The VbhA domain-containing antitoxin from Actinomycetes poses a mixed chemical problem. Its largely helical site sets aromatic and aliphatic side chains among polar and charged ones, so a binder must cover greasy surface while accommodating groups that need water or a partner. The binder here is a nanobody, and both chains are numbered sequentially, without an antibody scheme. All structures and outcomes are computed, and none is measured.

Target sequence: MTDPMTTRFDIEQRWPELFDGLTETQRWSVAQSLAAAWHEGWEPNRADVANLTEYAGGRIDHAEYIRRSDASSKGTRGSAR

Starting nanobody: QVQLVETGGGLVQPGGSLRLSCTASGFTFAVSDMNWVRQAPGKGLEWLSGIDFINDESYYADSVKGRFTISRDNAKNTLYLQMNSLQPDDTAVYFCAKARAFLFRSGHADGLDIWGQGTQVTVSS

Backbone model:
């Protein structure tokens, strides 16, 4: 049995406070995006989840969401050019 | 098997219209960020339009804004690009592509990991 299939993908359990204030539909949409990213090799981290939940909940617009995503990618993952 | 297949390309006169379709299989289309990209003869890739999953919002490059409309039908796993007021400079191979999750950056072809084979659009008198 391969590990990715049996490992619980429980981002909501890991950082439940980040989902506060989201509607049921918003929570579902965020969960689907996070699951897709995890299957694509994304390394779960709080900053990315917070960025996504704020975008989904309408606290930031699309441009700010993209700006934060770019900054997070450069600042914490050690991207080389 | 993951696949994107574009159809609807062809020859059209200047000022004409075409609708491109892109049928997806092998991944969950409904929760994916989808994009249209083109490559004109002898040129690089040009991102045209994207539609994000989270807010179901559409984004456009300035070169096509107002003329092209992206849409999707999740029941059919199909992405569309309605192209109006076509000009000779729109001649290109048109690709649909799926973004990697969390790569919602409009205007970035670098974040697209699954591509179709493309469909030729030729705008000529």
């Amino acid at each position: 049995m391969t590990d990715p299939m049996t490992t619980r993908f429980d981002i909501e359990q890991r950082w439940p406070e980040l989902f506060d204030g989201l509607t049921e539909t918003q929570r579902w949409s965020v969960a689907q995006s996070l699951a897709a990213a995890w299957h694509e090799g994304w390394e779960p981290n709080r900053a990315d989840v917070a960025n996504l939940t704020e975008y989904a909940g309408g606290r930031i617009d699309h441009a700010e969401y993209i700006r934060r995503s770019d900054a997070s990618s450069k600042g914490t993952r050690g991207s080389a050019r | 098997q993951v696949q994107l297949v574009e159809t609807g390309g062809g020859l059209v006169q200047p000022g004409g219209s075409l609708r491109l379709s892109c049928t997806a299989s092998g991944f969950t289309f409904a929760v994916s960020d989808m994009n249209w990209v083109r490559q004109a003869p002898g040129k690089g890739l040009e991102w045209l339009s994207g539609i994000d999953f989270i807010n179901d919002e559409s984004y456009y490059a300035d070169s096509v804004k107002g003329r092209f409309t992206i849409s999707r039908d999740n029941a059919k796993n199909t992405l569309y690009l309605q192209m109006n007021s076509l000009q000779p400079d729109d001649t290109a191979v048109y690709f649909c592509a799926k973004a990697r999750a969390f790569l919602f950056r409009s205007g970035h072809a670098d974040g697209l990991d699954i591509w179709g084979q493309g469909t030729q659009v030729t705008v000529s008198s």

Each design is compared with the parent sequence, meaning the best one so far.

## Design 1: positions 55 and 109

Valine in place of both Asn55 and Ala109 produces tighter predicted binding. In CDR2, Val55 gives up asparagine's hydrogen bond to target Tyr55 but still rests against it. Position 109 has no lasting contact before or after, making Val55 the likelier contributor, though this pair cannot establish that. Both mutations carry forward.

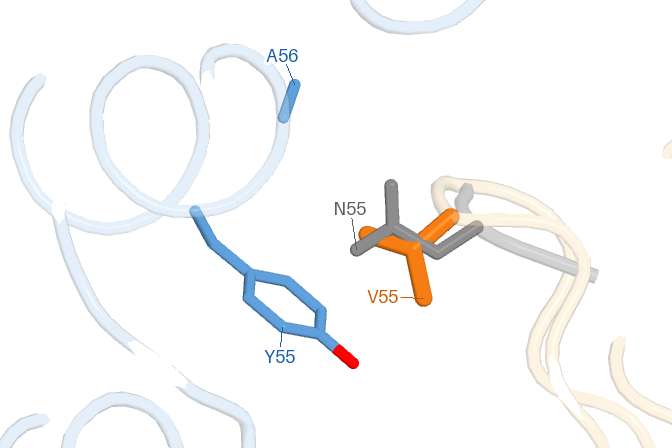
Valine in place of Asn55 near target Tyr55 and Ala56, with the old side chain gray, the new one orange and target residues blue. The close-ups each come from a single predicted structure, whose polar contacts are dashed; only those that persist from model to model count as bonds in the text.

## Design 2: positions 53 and 105

With asparagine in place of Phe53 and glycine in place of Arg105, the binder is a weaker predicted hit than the parent sequence. Position 53 trades aromatic packing against target Trp28 and Ser29 for a hydrogen bond to Ser33, while glycine loses the salt bridge to target Asp70. Either loss could matter, and neither mutation is kept.

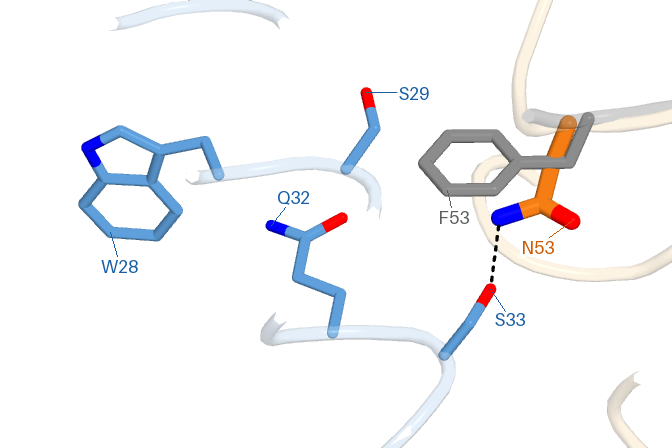
Asparagine in place of Phe53, near target Trp28, Ser29, Gln32 and Ser33.

## Design 3: position 54

The expected effect on affinity of valine in place of Ile54 is beneficial. One carbon smaller, valine retains target Ser29, Val30, Leu52 and Tyr55 and lets go of Ala56. It may fit this patch more comfortably, although the contacts alone do not explain the gain. Val54 joins the parent sequence.

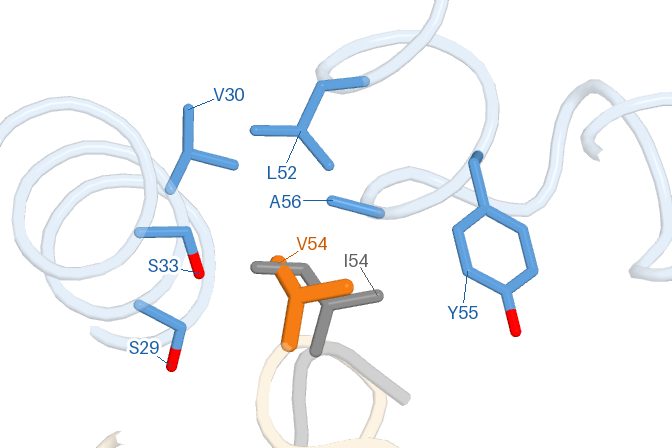
Valine in place of Ile54, among target Ser29, Val30, Leu52, Tyr55 and Ala56.

## Design 4: positions 55 and 105

In the variant with asparagine in place of Val55 and proline in place of Arg105, the modelled hold is weaker. Asn55 hydrogen-bonds to the backbone of target Tyr55. Proline lies against target Tyr65, Ile66 and Ser69, but has no charge to pair with Asp70. The new contacts apparently fail to compensate, and both mutations are dropped.

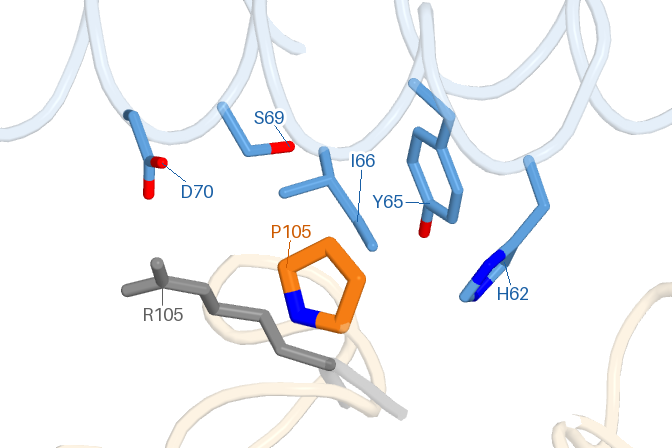
Proline in place of Arg105, near target Tyr65, Ile66, Ser69 and Asp70.

## Design 5: positions 31 and 104

Assessed with alanine in place of Val31 and tyrosine in place of Phe104, the binder is predicted to underperform the parent sequence by far. The shorter alanine scarcely reaches target Gln32, and the ring at 104, now bearing a hydroxyl, leaves target His62 and only grazes Ile66. The two losses cannot be separated, and neither mutation stays.

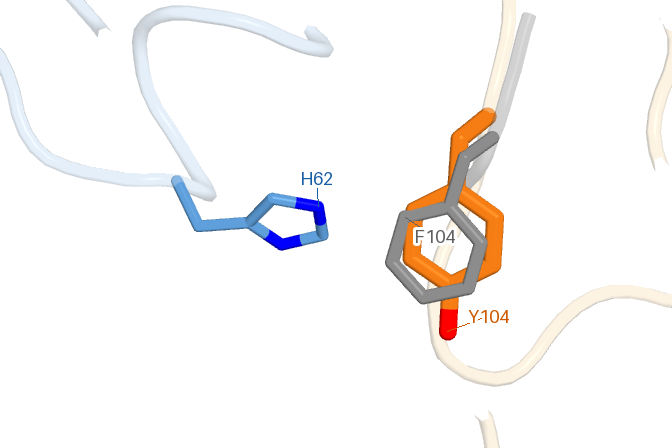
Tyrosine in place of Phe104, beside target His62.

## Design 6: position 105

Given glycine in place of Arg105, the nanobody is expected to bind less strongly. Arginine offers a hydrocarbon stem to target Ile66 and a positive tip to Asp70, and glycine supplies neither. Binder Val54 also loses much of its packing. This lone mutation shows that arginine contributes in the model, plausibly through those two roles, and Arg105 stays.

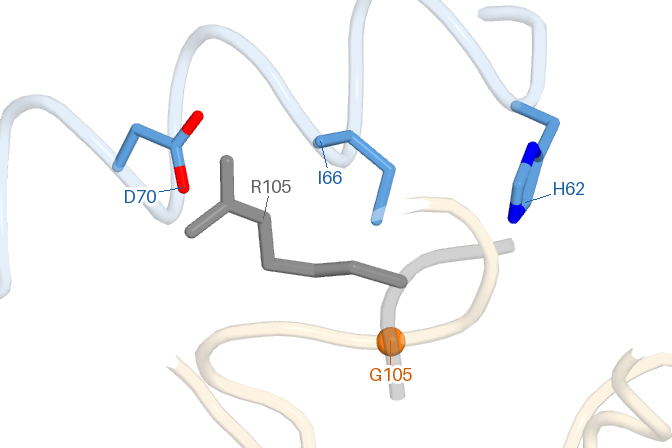
Glycine in place of Arg105, near target His62, Ile66 and Asp70.

## Design 7: positions 54 and 105

Threonine in place of Val54, with serine in place of Arg105, produces much weaker predicted binding. Threonine resembles valine in shape but is polar: it hydrogen-bonds to target Ser33 and loses Ser29, Val30 and Tyr55. Serine forfeits the bridge to target Asp70. Disturbing both patches may explain the large drop, and the parent sequence stands.

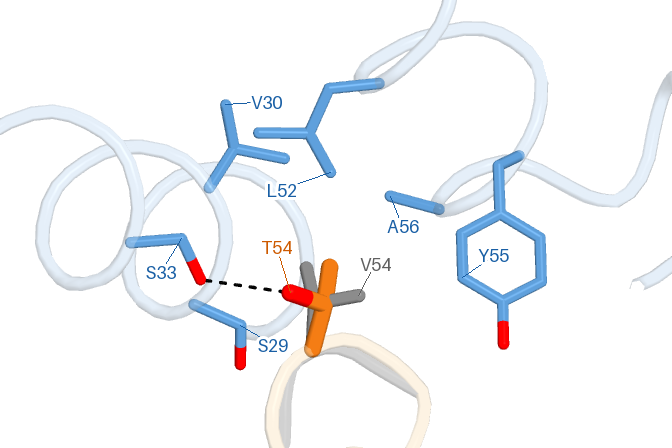
Threonine in place of Val54, near target Val30, Ser33, Leu52 and Ala56.

## Design 8: positions 100 and 106

With threonine in place of Arg100 and arginine in place of Ser106, the binder is a stronger predicted hit. Position 100 only brushes target Glu40 either way. Where Ser106 hydrogen-bonds to target His62, the longer arginine lies against that ring and hydrogen-bonds to target Tyr55.

Binder Tyr59 loses those same partners, and binder Phe104 exchanges packing for a backbone hydrogen bond to His62. Arginine's reach is a plausible cause of the gain, but neither mutation is tested alone. Both carry forward.

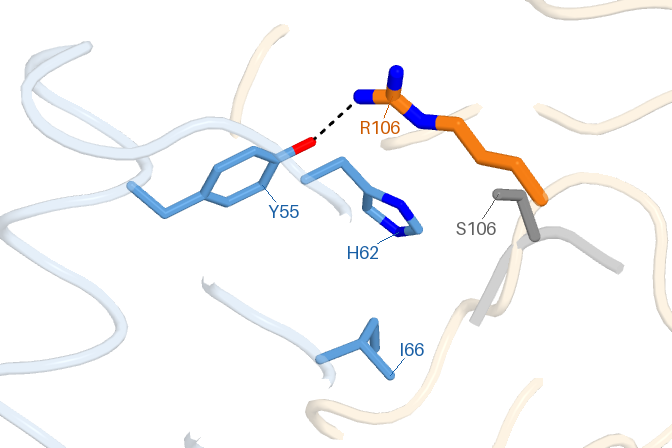
Arginine in place of Ser106, near target Tyr55, His62 and Ile66.

## Design 9: positions 32 and 100

The computed effect on affinity of tyrosine in place of Ser32 and arginine in place of Thr100 is severely detrimental. Unlike serine, Tyr32 reaches target Ala36 and hydrogen-bonds to Glu40. However, Arg100 finds no stable partner and binder Val54 slips off target Ser29 and Val30, so the added contacts may come at a cost elsewhere. Both mutations are discarded.

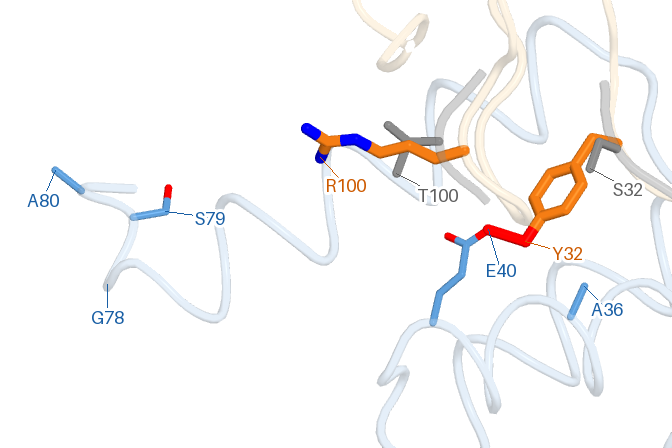
Tyrosine in place of Ser32 and arginine in place of Thr100, with target Ala36 and Glu40.

## Design 10: positions 55 and 102

In the variant with asparagine in place of Val55 and arginine in place of Phe102, the modelled hold is far weaker. Phe102 nestles among target Leu34, Ala37, Trp42 and Leu52, whereas arginine hydrogen-bonds to the backbone of Glu40, and the nanobody shifts. Asn55 adds a bond to the backbone of target Tyr55. Vacating the hydrophobic pocket probably contributes, and neither mutation is kept.

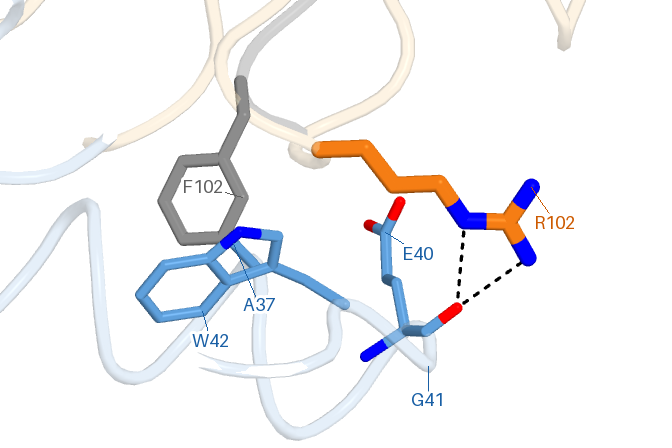
Arginine in place of Phe102 near target Ala37, Glu40 and Trp42, with the old binder laid onto the new pose.

## Design 11: positions 55 and 105

Assessed with asparagine in place of Val55 and glycine in place of Arg105, the binder falls far below the parent sequence in predicted binding. Asn55 gains hydrogen bonds to target Tyr55, but the bridge to target Asp70 disappears and the nanobody moves, losing packing at target Ser29, Val30 and Gln32. The parent sequence is retained.

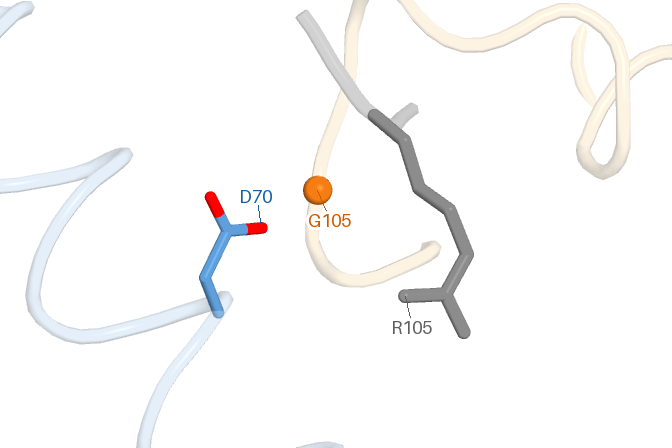
Glycine in place of Arg105 near target Asp70, with the old binder laid onto the new pose.

## Design 12: positions 102 and 105

Given tyrosine in place of Phe102 and histidine in place of Arg105, the nanobody is expected to bind much less strongly. In an altered pose, Tyr102 meets target Gly41 and Trp42 but loses Leu34, Ala37 and Leu52, perhaps because its hydroxyl is costly to bury. Histidine, shorter and mostly neutral, bonds to target Ser73 instead of Asp70. Neither is adopted.

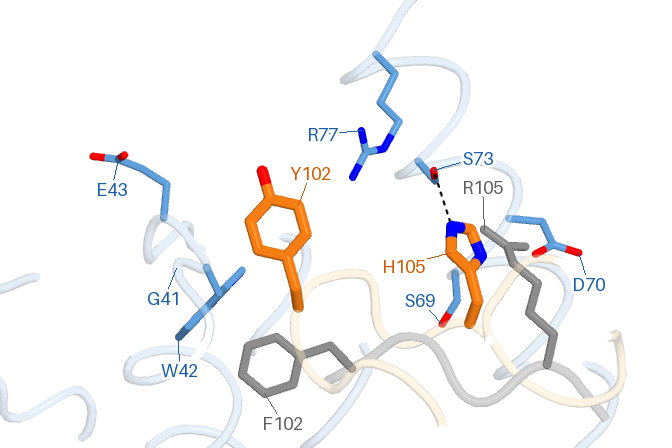
Tyrosine in place of Phe102 and histidine in place of Arg105 near target Trp42, Asp70 and Ser73, with the old binder laid onto the new pose.

## Design 13: position 55

Asparagine in place of Val55, on its own, produces much weaker predicted binding. No reliable pose emerges, so contacts cannot explain the result. It nevertheless isolates valine's value, suggesting that a nonpolar neighbor suits target Tyr55 better than an amide at this position. Val55 stays.

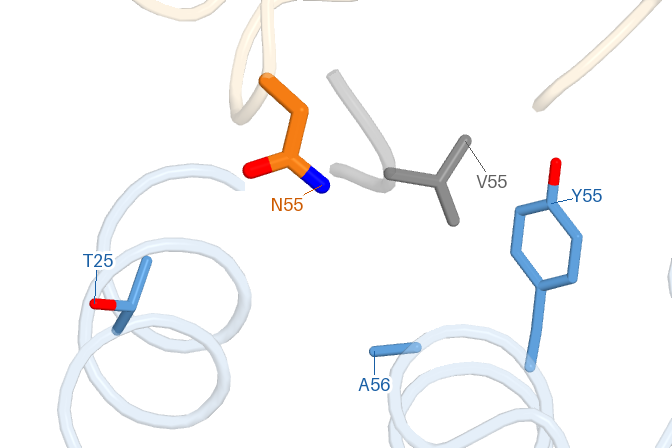
Asparagine in place of Val55 near target Thr25, Tyr55 and Ala56, with the variant laid onto the earlier design's pose.

## Design 14: positions 54 and 106

With isoleucine in place of Val54 and serine in place of Arg106, the binder is a far weaker predicted hit. Isoleucine adds target Ser33 and Ala56 to valine's contacts, yet design 3 suggests that the extra bulk is unhelpful. Serine bonds through its backbone to target His62 and loses the link to Tyr55. Both reversions are dropped.

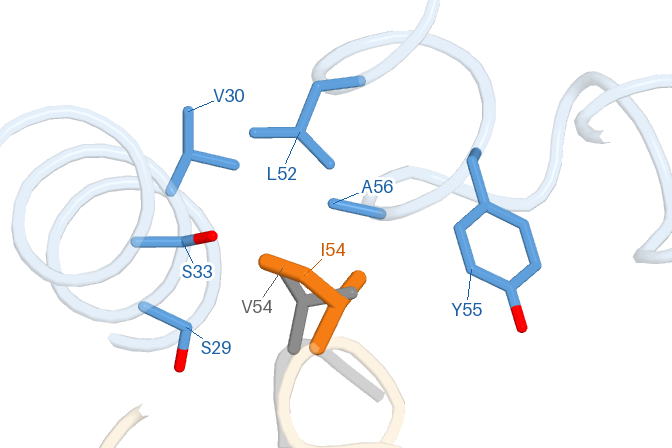
Isoleucine in place of Val54, among target Val30, Ser33, Leu52, Tyr55 and Ala56.

## Design 15: position 102

The expected effect on affinity of arginine in place of Phe102 is severely detrimental. Arginine merely skims target Ala37, Glu40 and Trp42, the backbone hydrogen bond to target Tyr65 is lost, and the nanobody repositions. Here one mutation accounts for the drop, probably because a charged group is ill suited to the hydrophobic pocket. Phe102 stays.

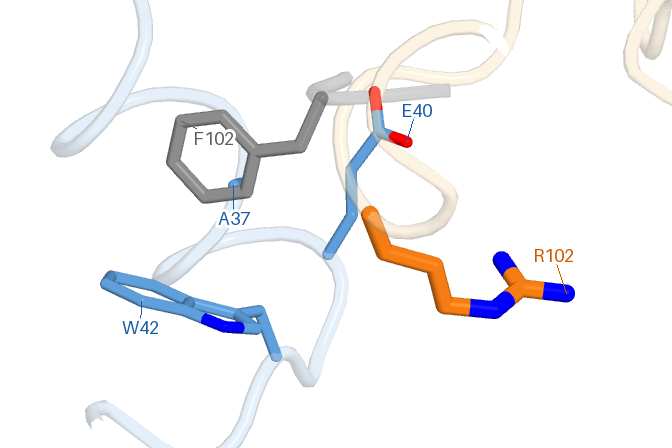
Arginine in place of Phe102 beside target Ala37, Glu40 and Trp42, with the old binder laid onto the new pose.

## Design 16: positions 53 and 102

In the variant with valine in place of Phe53 and tyrosine in place of Phe102, the modelled hold is far weaker. Phe53 spans target Trp28, Ser29 and Gln32, while valine just grazes Ser29. As the pose changes, Tyr102 lies against target Leu52 and Tyr65 but loses Leu34, Ala37 and Trp42. Either mutation could be responsible, and neither is kept.

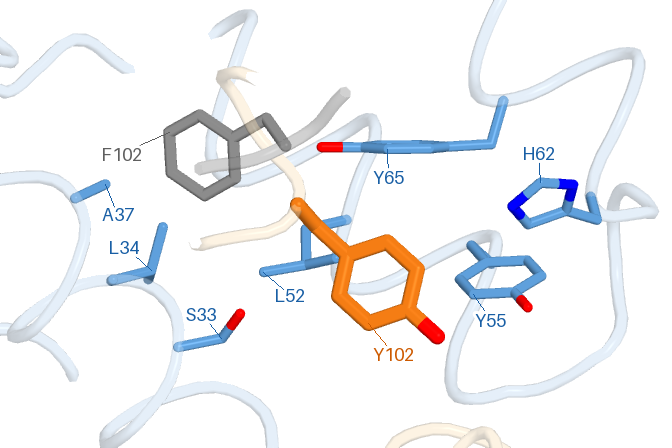
Tyrosine in place of Phe102, near target Leu34, Ala37, Leu52 and Tyr65.

## What the predictions favor

Design 8 is the overall best, carrying Val54, Val55, Thr100, Arg106 and Val109. It is predicted to bind far better than the starting nanobody, with moderate confidence in its interface.

Final sequence: QVQLVETGGGLVQPGGSLRLSCTASGFTFAVSDMNWVRQAPGKGLEWLSGIDFVVDESYYADSVKGRFTISRDNAKNTLYLQMNSLQPDDTAVYFCAKATAFLFRRGHVDGLDIWGQGTQVTVSS

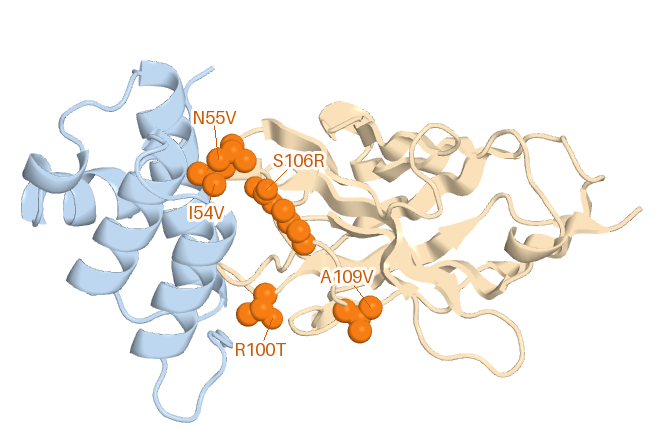
The final complex, with the target pale blue, the binder pale orange and side chains that differ from the start as orange spheres.

The predictions favor a nonpolar CDR2, with compact valine at 54 against target Val30 and Leu52, and valine at 55 against target Tyr55. In CDR3 they favor phenylalanine at 102, in the pocket of target Leu34, Ala37, Trp42 and Leu52, and arginine at 105, paired with target Asp70. Single mutations support all four choices.

Support for the binder's aromatic Phe53 and Phe104 and its long Arg106 comes only from paired mutations, and the separate roles of Val31, Thr100 and Val109 are unresolved. Binder Lys98 forms a salt bridge with target Glu40 but is never varied.

The predictions disfavor charge at 102, asparagine at 55, extra bulk at 54 and removal of the arginine at 105. Less certainly, they also disfavor hydroxyls at 54, 102 and 104. On this surface, a new hydrogen bond is seldom predicted to repay the loss of well-fitted hydrophobic packing or the salt bridge to Asp70.